# Side-chain replacements in a nanobody against a Burkholderiales bacteriophage-related protein

Target, a bacteriophage-related protein from Burkholderiales: MITLSVPVRNGRLAVIGQALDAGAAGGLLRLYSAPRPDIGQALAEQVLLAEVRLPQPCMGSLEGGRLVFAPIGQALCRRSGVAAWARLCNSDGRWVADLDAGLPESGAEVELSKLQVFAGGAVNVELAELTE

Starting nanobody: QVQLQESGGGLVQAGGSLRLSCAAAGRGVTIFRAGWFRQAPGKEREFVGTMYWVNGKTYYADSVKGRFIISRDNAKNTVYLQMNSLKPEDTAVYYCAAKVISKSKGRIGRYWGQGTQVTVSS

Predicted starting complex, target first:
């Protein structure tokens, strides 16, 4: 197990931000139903509930091994279900990172206005953060 | 170091109102989210409500919806809790909590105030 300095942790987070920003369009945040997959596990029963384009540049603040995204806002819901986790993708839709999703003050990396969503509705992404 | 400075607690009769304030002190402090928790004697700390700074949206625990109102003063980096129609069960220590960035300290984090006592007499 290695222990990383703050500048190195910030640098690693910046690489993630750059991967999300690399295309002509911004990256994507996709909301899914449970369960969040383990490392290397393909998606199976998870339902893609909503998708929203990330701002470009996506990084709002980066300090002390923490990255807070620039404001993301409203995601339009394609399917009904209970949001449990989020996938960050580059502009081509390729996987970059998986995050927990939850209500305000839940401790999840992605904080949502509500968890139960309905097709044709919307949900706000109020805050999103990565931590090294 | 980010410091949260609370004020406005006290004793109030049931049905009354009280306004709490919490100022985030420190040059170069940006607030992402700020709000309130409370802890009654013998109980776990519970969420009361919060406001997201970017859009001003507020979220409340069911037990206080319609009675408590969170507001802010951006110029003073201050969040307020207006507590109306107070009940004896609202008696608790109220804590300010905020997620902030301090560029001078190179930190993003969640910070707590020291708490202020609110007592609602019947």
């Amino acid at each position: 197990m290695i222990t990383l300095s703050v500048p190195v942790r910030n640098g690693r987070l910046a690489v993630i931000g750059q991967a999300l920003d690399a295309g002509a369009a911004g990256g994507l945040l996709r909301l899914y139903s449970a369960p969040r997959p383990d490392i290397g596990q393909a998606l199976a029963e998870q339902v893609l509930l909503a998708e929203v384009r990330l701002p470009q540049p996506c990084m709002g603040s980066l300090e002390g091994g923490r990255l807070v995204f620039a404001p993301i806002g409203q995601a339009l819901c394609r399917r009904s279900g209970v949001a449990a986790w989020a996938r960050l993708c580059n502009s081509d839709g390729r996987w970059v990172a998986d995050l927990d999703a939850g209500l305000p003050e839940s401790g999840a990396e992605v904080e949502l206005s509500k968890l139960q969503v309905f097709a044709g509705g919307a949900v706000n992404v109020e805050l999103a953060e990565l931590t090294e | 170091q980010v410091q949260l400075q609370e004020s406005g607690g006290g004793l109030v009769q049931a049905g009354g109102s009280l306004r709490l304030s919490c100022a985030a002190a420190g040059r170069g402090v940006t607030i992402f989210r700020a709000g309130w928790f409370r802890q009654a004697p013998g109980k776990e700390r519970e969420f009361v409500g919060t406001m997201y700074w970017v859009n001003g949206k507020t979220y409340y625990a069911d037990s206080v919806k319609g009675r408590f109102i969170i507001s802010r003063d951006n110029a003073k980096n201050t969040v307020y809790l207006q507590m109306n129609s107070l009940k004896p069960e609202d008696t608790a220590v109220y804590y300010c909590a905020a997620k902030v960035i301090s560029k001078s300290k190179g930190r993003i984090g969640r910070y707590w105030g020291q708490g202020t006592q609110v007592t609602v007499s019947s």

The site lies mostly on strands and is rich in acid. It includes target Glu63, Glu111, Glu126 and Glu129, along with basic Arg66 and hydrophobic Val68 and Leu127. Target loops add Gly64, Pro71, Pro104 and Glu105. The nanobody meets this surface with its three binding loops (CDRs) and part of its framework.

Numbering is sequential along each chain, and residues belong to the binder unless assigned to the target. All structures and binding effects here come from computed models, not measurements. Each round alters the template, the best design so far.

## Round 1: p.Phe32Leu

Leucine at this CDR1 position is expected to hurt binding badly. Like phenylalanine, it rests against target Val68. Elsewhere, Ile101 loses contact with target Glu63, while Lys57 gains a salt bridge to target Glu126. The broad aromatic ring may help seat the loops, although these modest changes do not fully explain the loss.

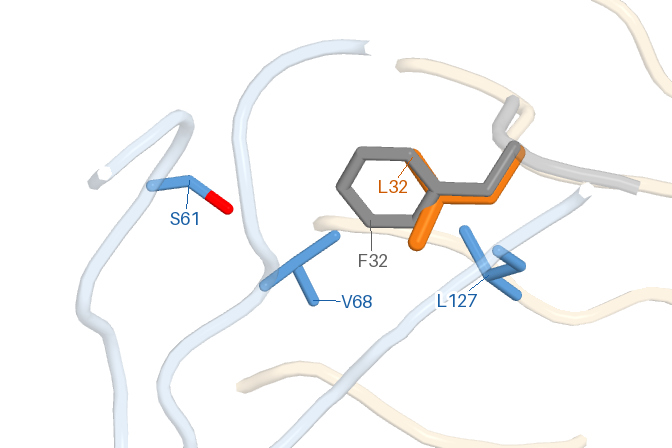
The p.Phe32Leu replacement, with the old side chain gray, the new one orange, and target Ser61, Val68 and Leu127 blue. Dashes in these pictures mark polar contacts in a single prediction; the text goes by what most predictions agree on, which may be fewer bonds.

## Round 2: p.Lys57Gln

With glutamine here in CDR2, predicted binding is greatly reduced. Lys57 only grazes target Asn124 and Glu126, yet the variant cannot be placed reliably on the target. Losing a positive charge near an acidic surface may matter, but the contacts offer no clear explanation.

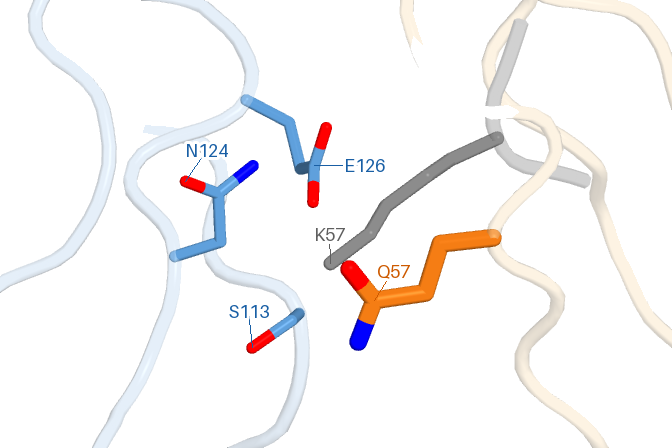
The p.Lys57Gln replacement beside target Ser113, Asn124 and Glu126.

## Round 3: p.Arg33Ser/p.Lys57Arg/p.Ile108Trp

This variant is expected to be a weaker binder. In CDR1, Arg33 forms salt bridges with target Glu105 and Glu111, whereas the short, neutral serine scarcely reaches the former. In CDR3, Ile108 lies against target Ser61, Glu63, Arg66 and Val68, with a backbone hydrogen bond to that arginine; tryptophan keeps only the packing on the arginine. New salt bridges, from Arg57 to target Glu126 and from Lys99 to target Glu111, apparently fail to compensate.

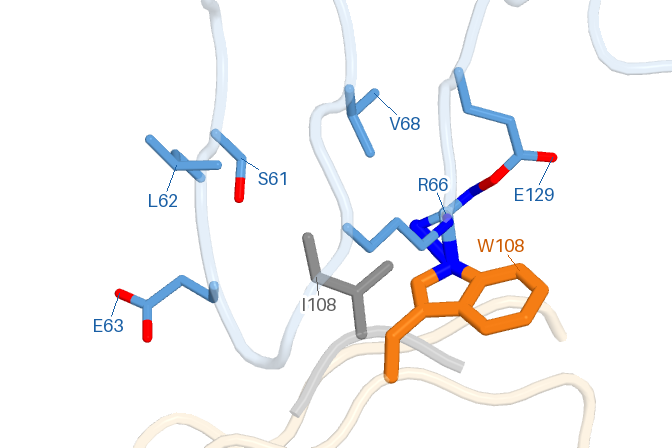
The p.Ile108Trp replacement among target Ser61, Glu63, Arg66 and Val68.

## Round 4: p.Phe32Leu/p.Ser102Asp/p.Ile108Trp

The modelled interaction gets much weaker, and no dependable arrangement emerges. Phe32 and Ile108 both cover target Val68 in the template, while Ser102 in CDR3 has no lasting contact. Aspartate could be repelled by the acidic site, but the leucine, already costly alone, may be explanation enough.

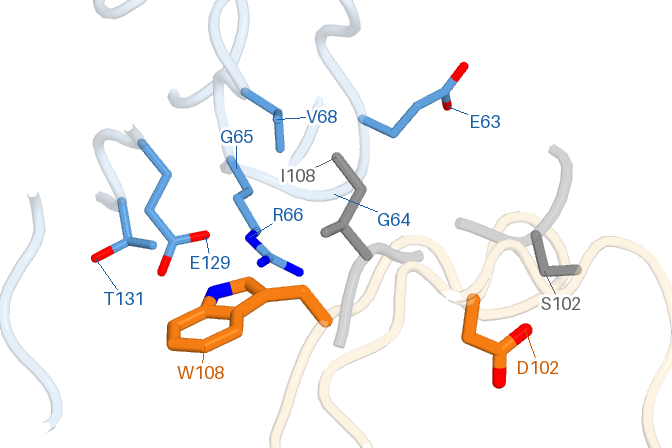
The p.Ile108Trp/p.Ser102Asp replacements with target Glu63, Arg66, Val68 and Glu129.

## Round 5: p.Thr50Tyr/p.Tyr52Arg/p.Ile108His

Predicted binding falls sharply. In the template's CDR2, Tyr52 fits against target Pro104, Glu111, Glu126 and Leu127, and Thr50 just brushes target Pro104 and Glu105. Arginine suits the local charge but lacks tyrosine's ring, and extra bulk at position 50 may crowd it. The variant's placement is uncertain, and the histidine may share the blame.

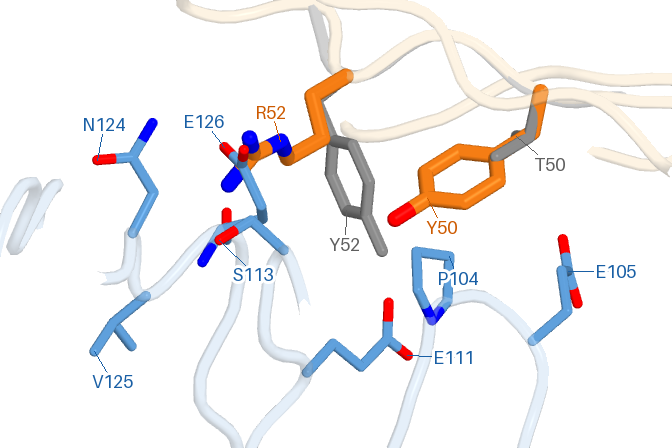
The p.Tyr52Arg/p.Thr50Tyr replacements laid onto the template's pose, near target Pro104, Glu105, Glu111 and Glu126.

## Round 6: p.Phe32Leu/p.Tyr59Phe/p.Arg107Leu

Together these replacements are expected to hurt severely. Tyr59 in CDR2 touches target Pro104 and Ser113 and hydrogen-bonds to target Glu126; phenylalanine has no hydroxyl to offer. Arg107 in CDR3 only skims target Glu63. With no trustworthy complex, and Leu32 present again, the hydroxyl's own value remains unknown.

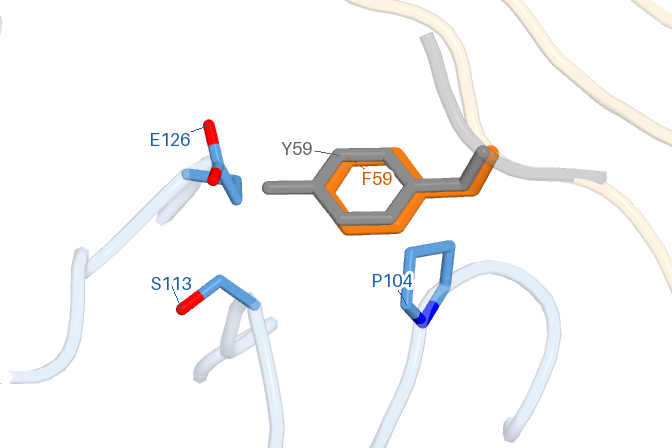
The p.Tyr59Phe replacement beside target Pro104, Ser113 and Glu126.

## Round 7: p.Ile101Leu

With leucine at this CDR3 position, predicted binding is improved. Both isomers lean on target Glu63, so no new partner explains the gain. Moving the branch one carbon away from the backbone may allow a more comfortable fit. This variant becomes the template.

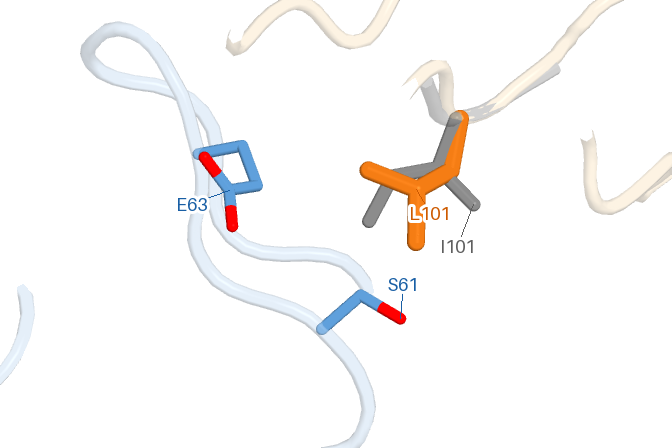
The p.Ile101Leu replacement beside target Ser61 and Glu63.

## Round 8: p.Val54Ile/p.Lys57Arg/p.Ile108Trp

This combination is expected to be a much weaker binder than the Leu101 template. Val54 in CDR2 ordinarily sits against target Pro71, and Ile108 against the strands around target Arg66. Enlarging both could spoil a close fit, but the model is too uncertain to show the new contacts.

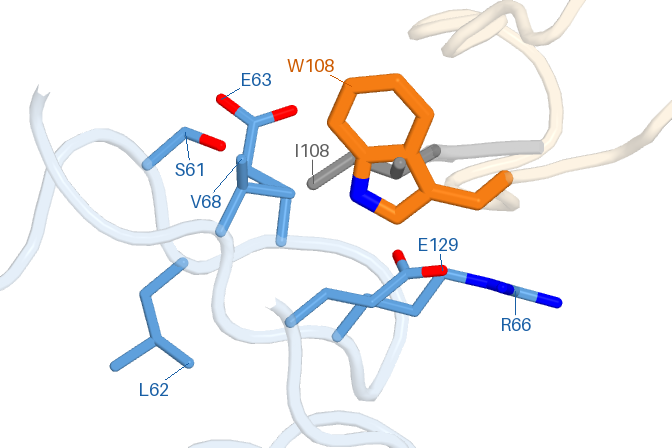
The p.Ile108Trp replacement with target Ser61, Glu63, Arg66 and Val68.

## Round 9: p.Asn55Tyr/p.Lys99Arg/p.Ile108Trp

Here the modelled interaction gets far weaker. In the template, Asn55 of CDR2 hydrogen-bonds to target Glu126. Lys99 of CDR3 lies along target Leu127 and pairs with target Glu129, despite the like charge of target Arg66 nearby. Bulkier residues may disturb these polar contacts, although the variant yields no reliable geometry to confirm it.

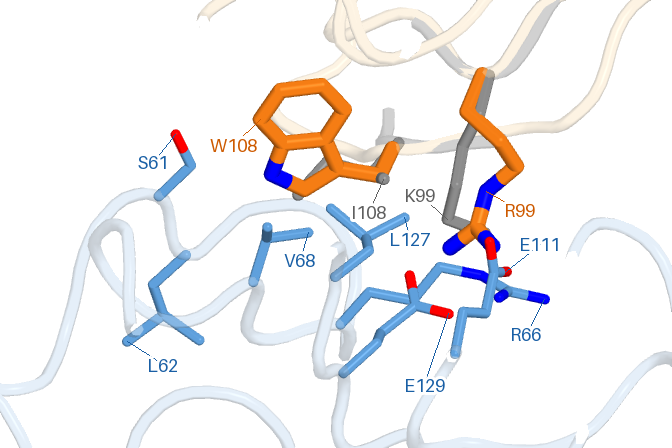
The p.Ile108Trp/p.Lys99Arg replacements laid onto the template's pose, near target Arg66, Val68, Leu127 and Glu129.

## Round 10: p.Lys57Asn/p.Lys103Asn/p.Arg107His

These replacements are expected to help. Asn57 settles against target Glu126 and hydrogen-bonds to it, where lysine made only glancing contact. In CDR3, Asn103 gives up lysine's faint touch on target Glu63, and His107 stays as marginal as arginine was.

The new hydrogen bond is a plausible cause, though no variant isolates it. Given the result with the longer glutamine in round 2, exact reach may matter more than the amide itself. All three replacements join Leu101 in the template.

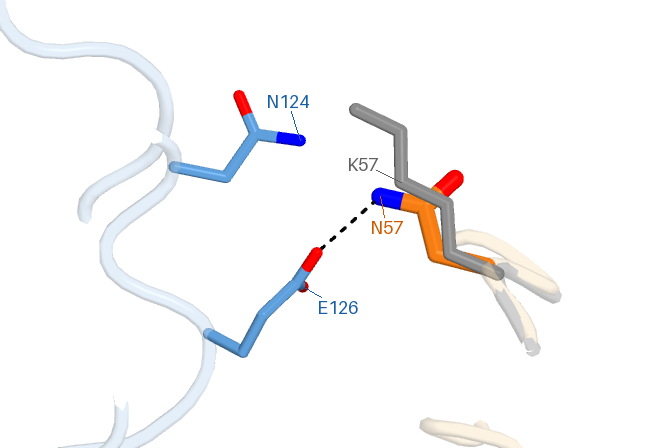
The p.Lys57Asn replacement beside target Asn124 and Glu126.

## Round 11: p.Tyr52Ile

Isoleucine here greatly reduces predicted binding and leaves the nanobody without a well-defined placement. Tyrosine spans target Pro104, Glu126 and Leu127 while hydrogen-bonding to target Glu111. Isoleucine is shorter and has no polar tip, so hydrophobicity alone appears insufficient.

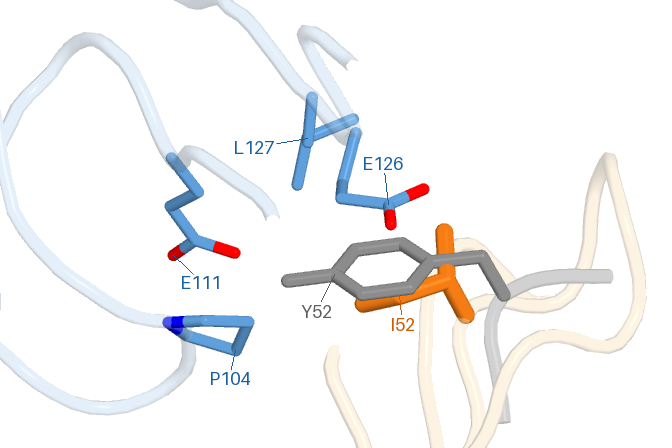
The p.Tyr52Ile replacement among target Pro104, Glu111, Glu126 and Leu127.

## Round 12: p.Arg33Gln/p.Gly106Arg/p.Arg110Phe

A much weaker binder is expected. Arg33 and the CDR3 residue Arg110 both form salt bridges with target Glu105, which their neutral replacements cannot do. Gly106 makes a backbone-to-backbone hydrogen bond with target Gly64, a close approach that arginine might obstruct. Either effect could explain why no convincing complex is found.

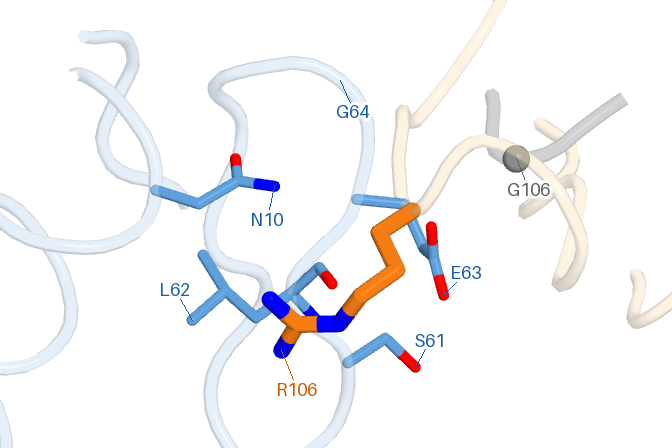
The p.Gly106Arg replacement laid onto the template's pose, near target Asn10, Glu63 and Gly64.

## Round 13: p.Asn57Arg/p.Gly106Asp/p.Ile108Trp

Predicted binding is much reduced. Arg57 makes a salt bridge with target Glu126 and Trp108 a hydrogen bond with target Glu129, but Asp106 loses the backbone link to target Gly64. Position 108 no longer packs against target Ser61 and Glu63, Val54 leaves target Pro71, and Phe32 and Lys99 leave target Leu127. The polar gains seem a poor exchange for this lost fit.

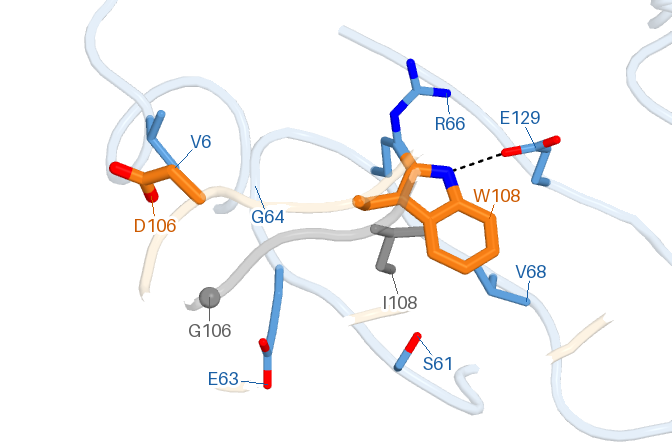
The p.Ile108Trp/p.Gly106Asp replacements with target Glu63, Gly64, Arg66 and Glu129.

## Round 14: p.Asn57Arg/p.Leu101Tyr/p.Ile108Phe

This set is expected to hurt greatly. Leu101 and Ile108 both rest on target Glu63 in the template, and aromatic rings may be too large to share that space. Asn57, a partner of target Glu126, is also gone. The variant's contacts cannot be assigned with confidence.

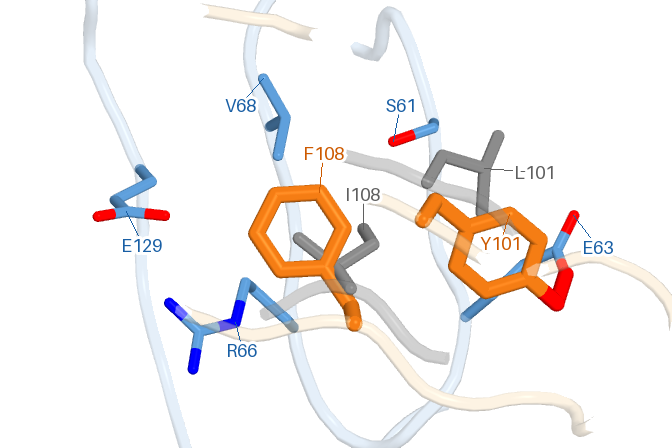
The p.Ile108Phe/p.Leu101Tyr replacements with target Ser61, Glu63, Arg66 and Val68.

## Round 15: p.Ile108Tyr

With tyrosine as the only change, the modelled interaction gets much weaker. The ring keeps contact with target Arg66 and Val68 and gains a hydrogen bond to target Glu129, but abandons target Ser61 and Glu63. Lys99 parts from target Leu127, even as it escapes target Arg66 and pairs with target Glu111. Isoleucine's compact shape appears to be worth more than these electrostatic gains, which fits the losses in every variant with a ring here.

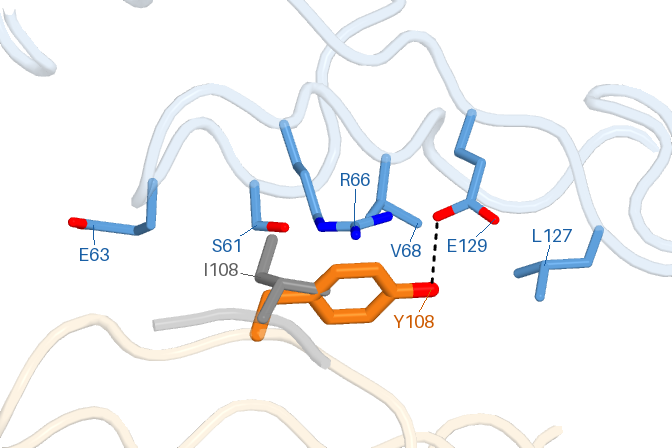
The p.Ile108Tyr replacement among target Ser61, Glu63, Arg66, Val68 and Glu129.

## Round 16: p.Phe32Tyr/p.Ile108Trp/p.Arg110Gln

Predicted binding drops steeply. Tyr32 preserves the packing on target Val68 and Leu127 that Phe32 has in this template, and adds a hydrogen bond to target Ser61. However, Trp108 trades isoleucine's contacts for target Gly64, and Gln110 holds target Glu105 by a hydrogen bond instead of a salt bridge. These are the likelier causes, though Tyr32 is untested alone.

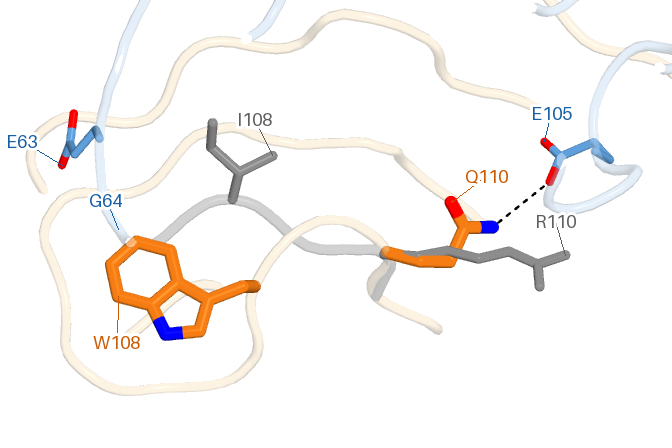
The p.Ile108Trp/p.Arg110Gln replacements, with the template laid onto the new pose, near target Glu63, Gly64 and Glu105.

## Round 17: p.Arg33Ala/p.His107Glu/p.Ile108Trp

This variant is expected to be a far weaker binder. Ala33 forfeits the salt bridges to target Glu105 and Glu111, and Glu107 makes no stable contact, perhaps repelled by target Glu63. Trp108 hydrogen-bonds to target Glu129 while Phe32 and Lys99 lose target Leu127, the same exchange seen in round 13.

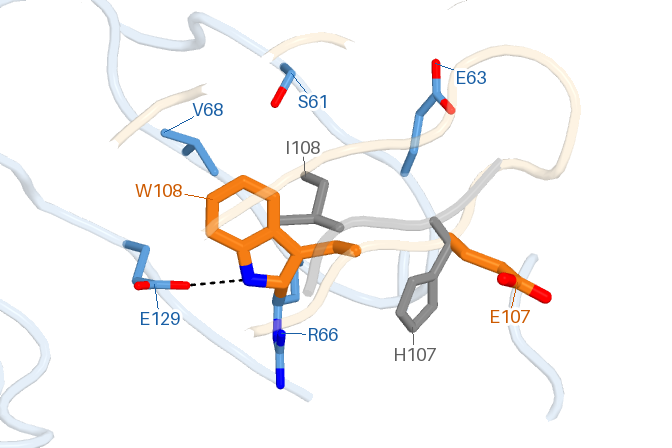
The p.Ile108Trp/p.His107Glu replacements with target Glu63, Arg66, Val68 and Glu129.

## The resulting design: p.Lys57Asn/p.Ile101Leu/p.Lys103Asn/p.Arg107His

The best design carries the replacements from rounds 7 and 10. Its interface is modelled with confidence, and it is expected to be a much stronger binder than the starting nanobody.

Final nanobody: QVQLQESGGGLVQAGGSLRLSCAAAGRGVTIFRAGWFRQAPGKEREFVGTMYWVNGNTYYADSVKGRFIISRDNAKNTVYLQMNSLKPEDTAVYYCAAKVLSNSKGHIGRYWGQGTQVTVSS

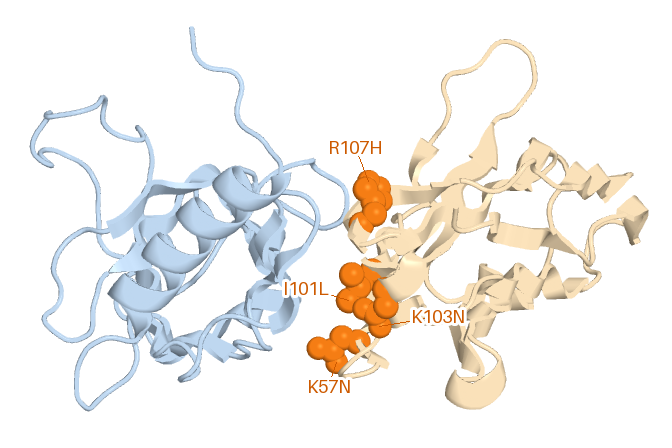
The whole final complex, with the target pale blue, the binder pale orange and the side chains that differ from the start as orange spheres.

## What this target wants from a binder

The predictions favor aromatic rings at positions 32 and 52, with Phe32 over target Val68 and Leu127, and Tyr52 between target Pro104, Glu111 and Leu127. Along the stretch from target Ser61 to Val68, they favor compact aliphatic residues, Leu101 and Ile108. Single replacements support all four choices.

The evidence for the polar contacts comes from combined replacements and is less direct. It favors keeping Arg33 and Arg110 at target Glu105, which framework Phe37 and Phe47 also touch, Lys99 at target Glu129, and Gly106 against the target backbone. Around target Glu126, the preferred design uses the neutral hydrogen-bond donors Asn55, Asn57 and Tyr59.

The models argue against rings at position 108, aliphatic substitutes at 32 or 52, and glutamine at 57. Although the site is acidic, they favor well-placed charges over a higher positive charge overall, and close packing over an extra hydrogen bond or salt bridge gained at its expense.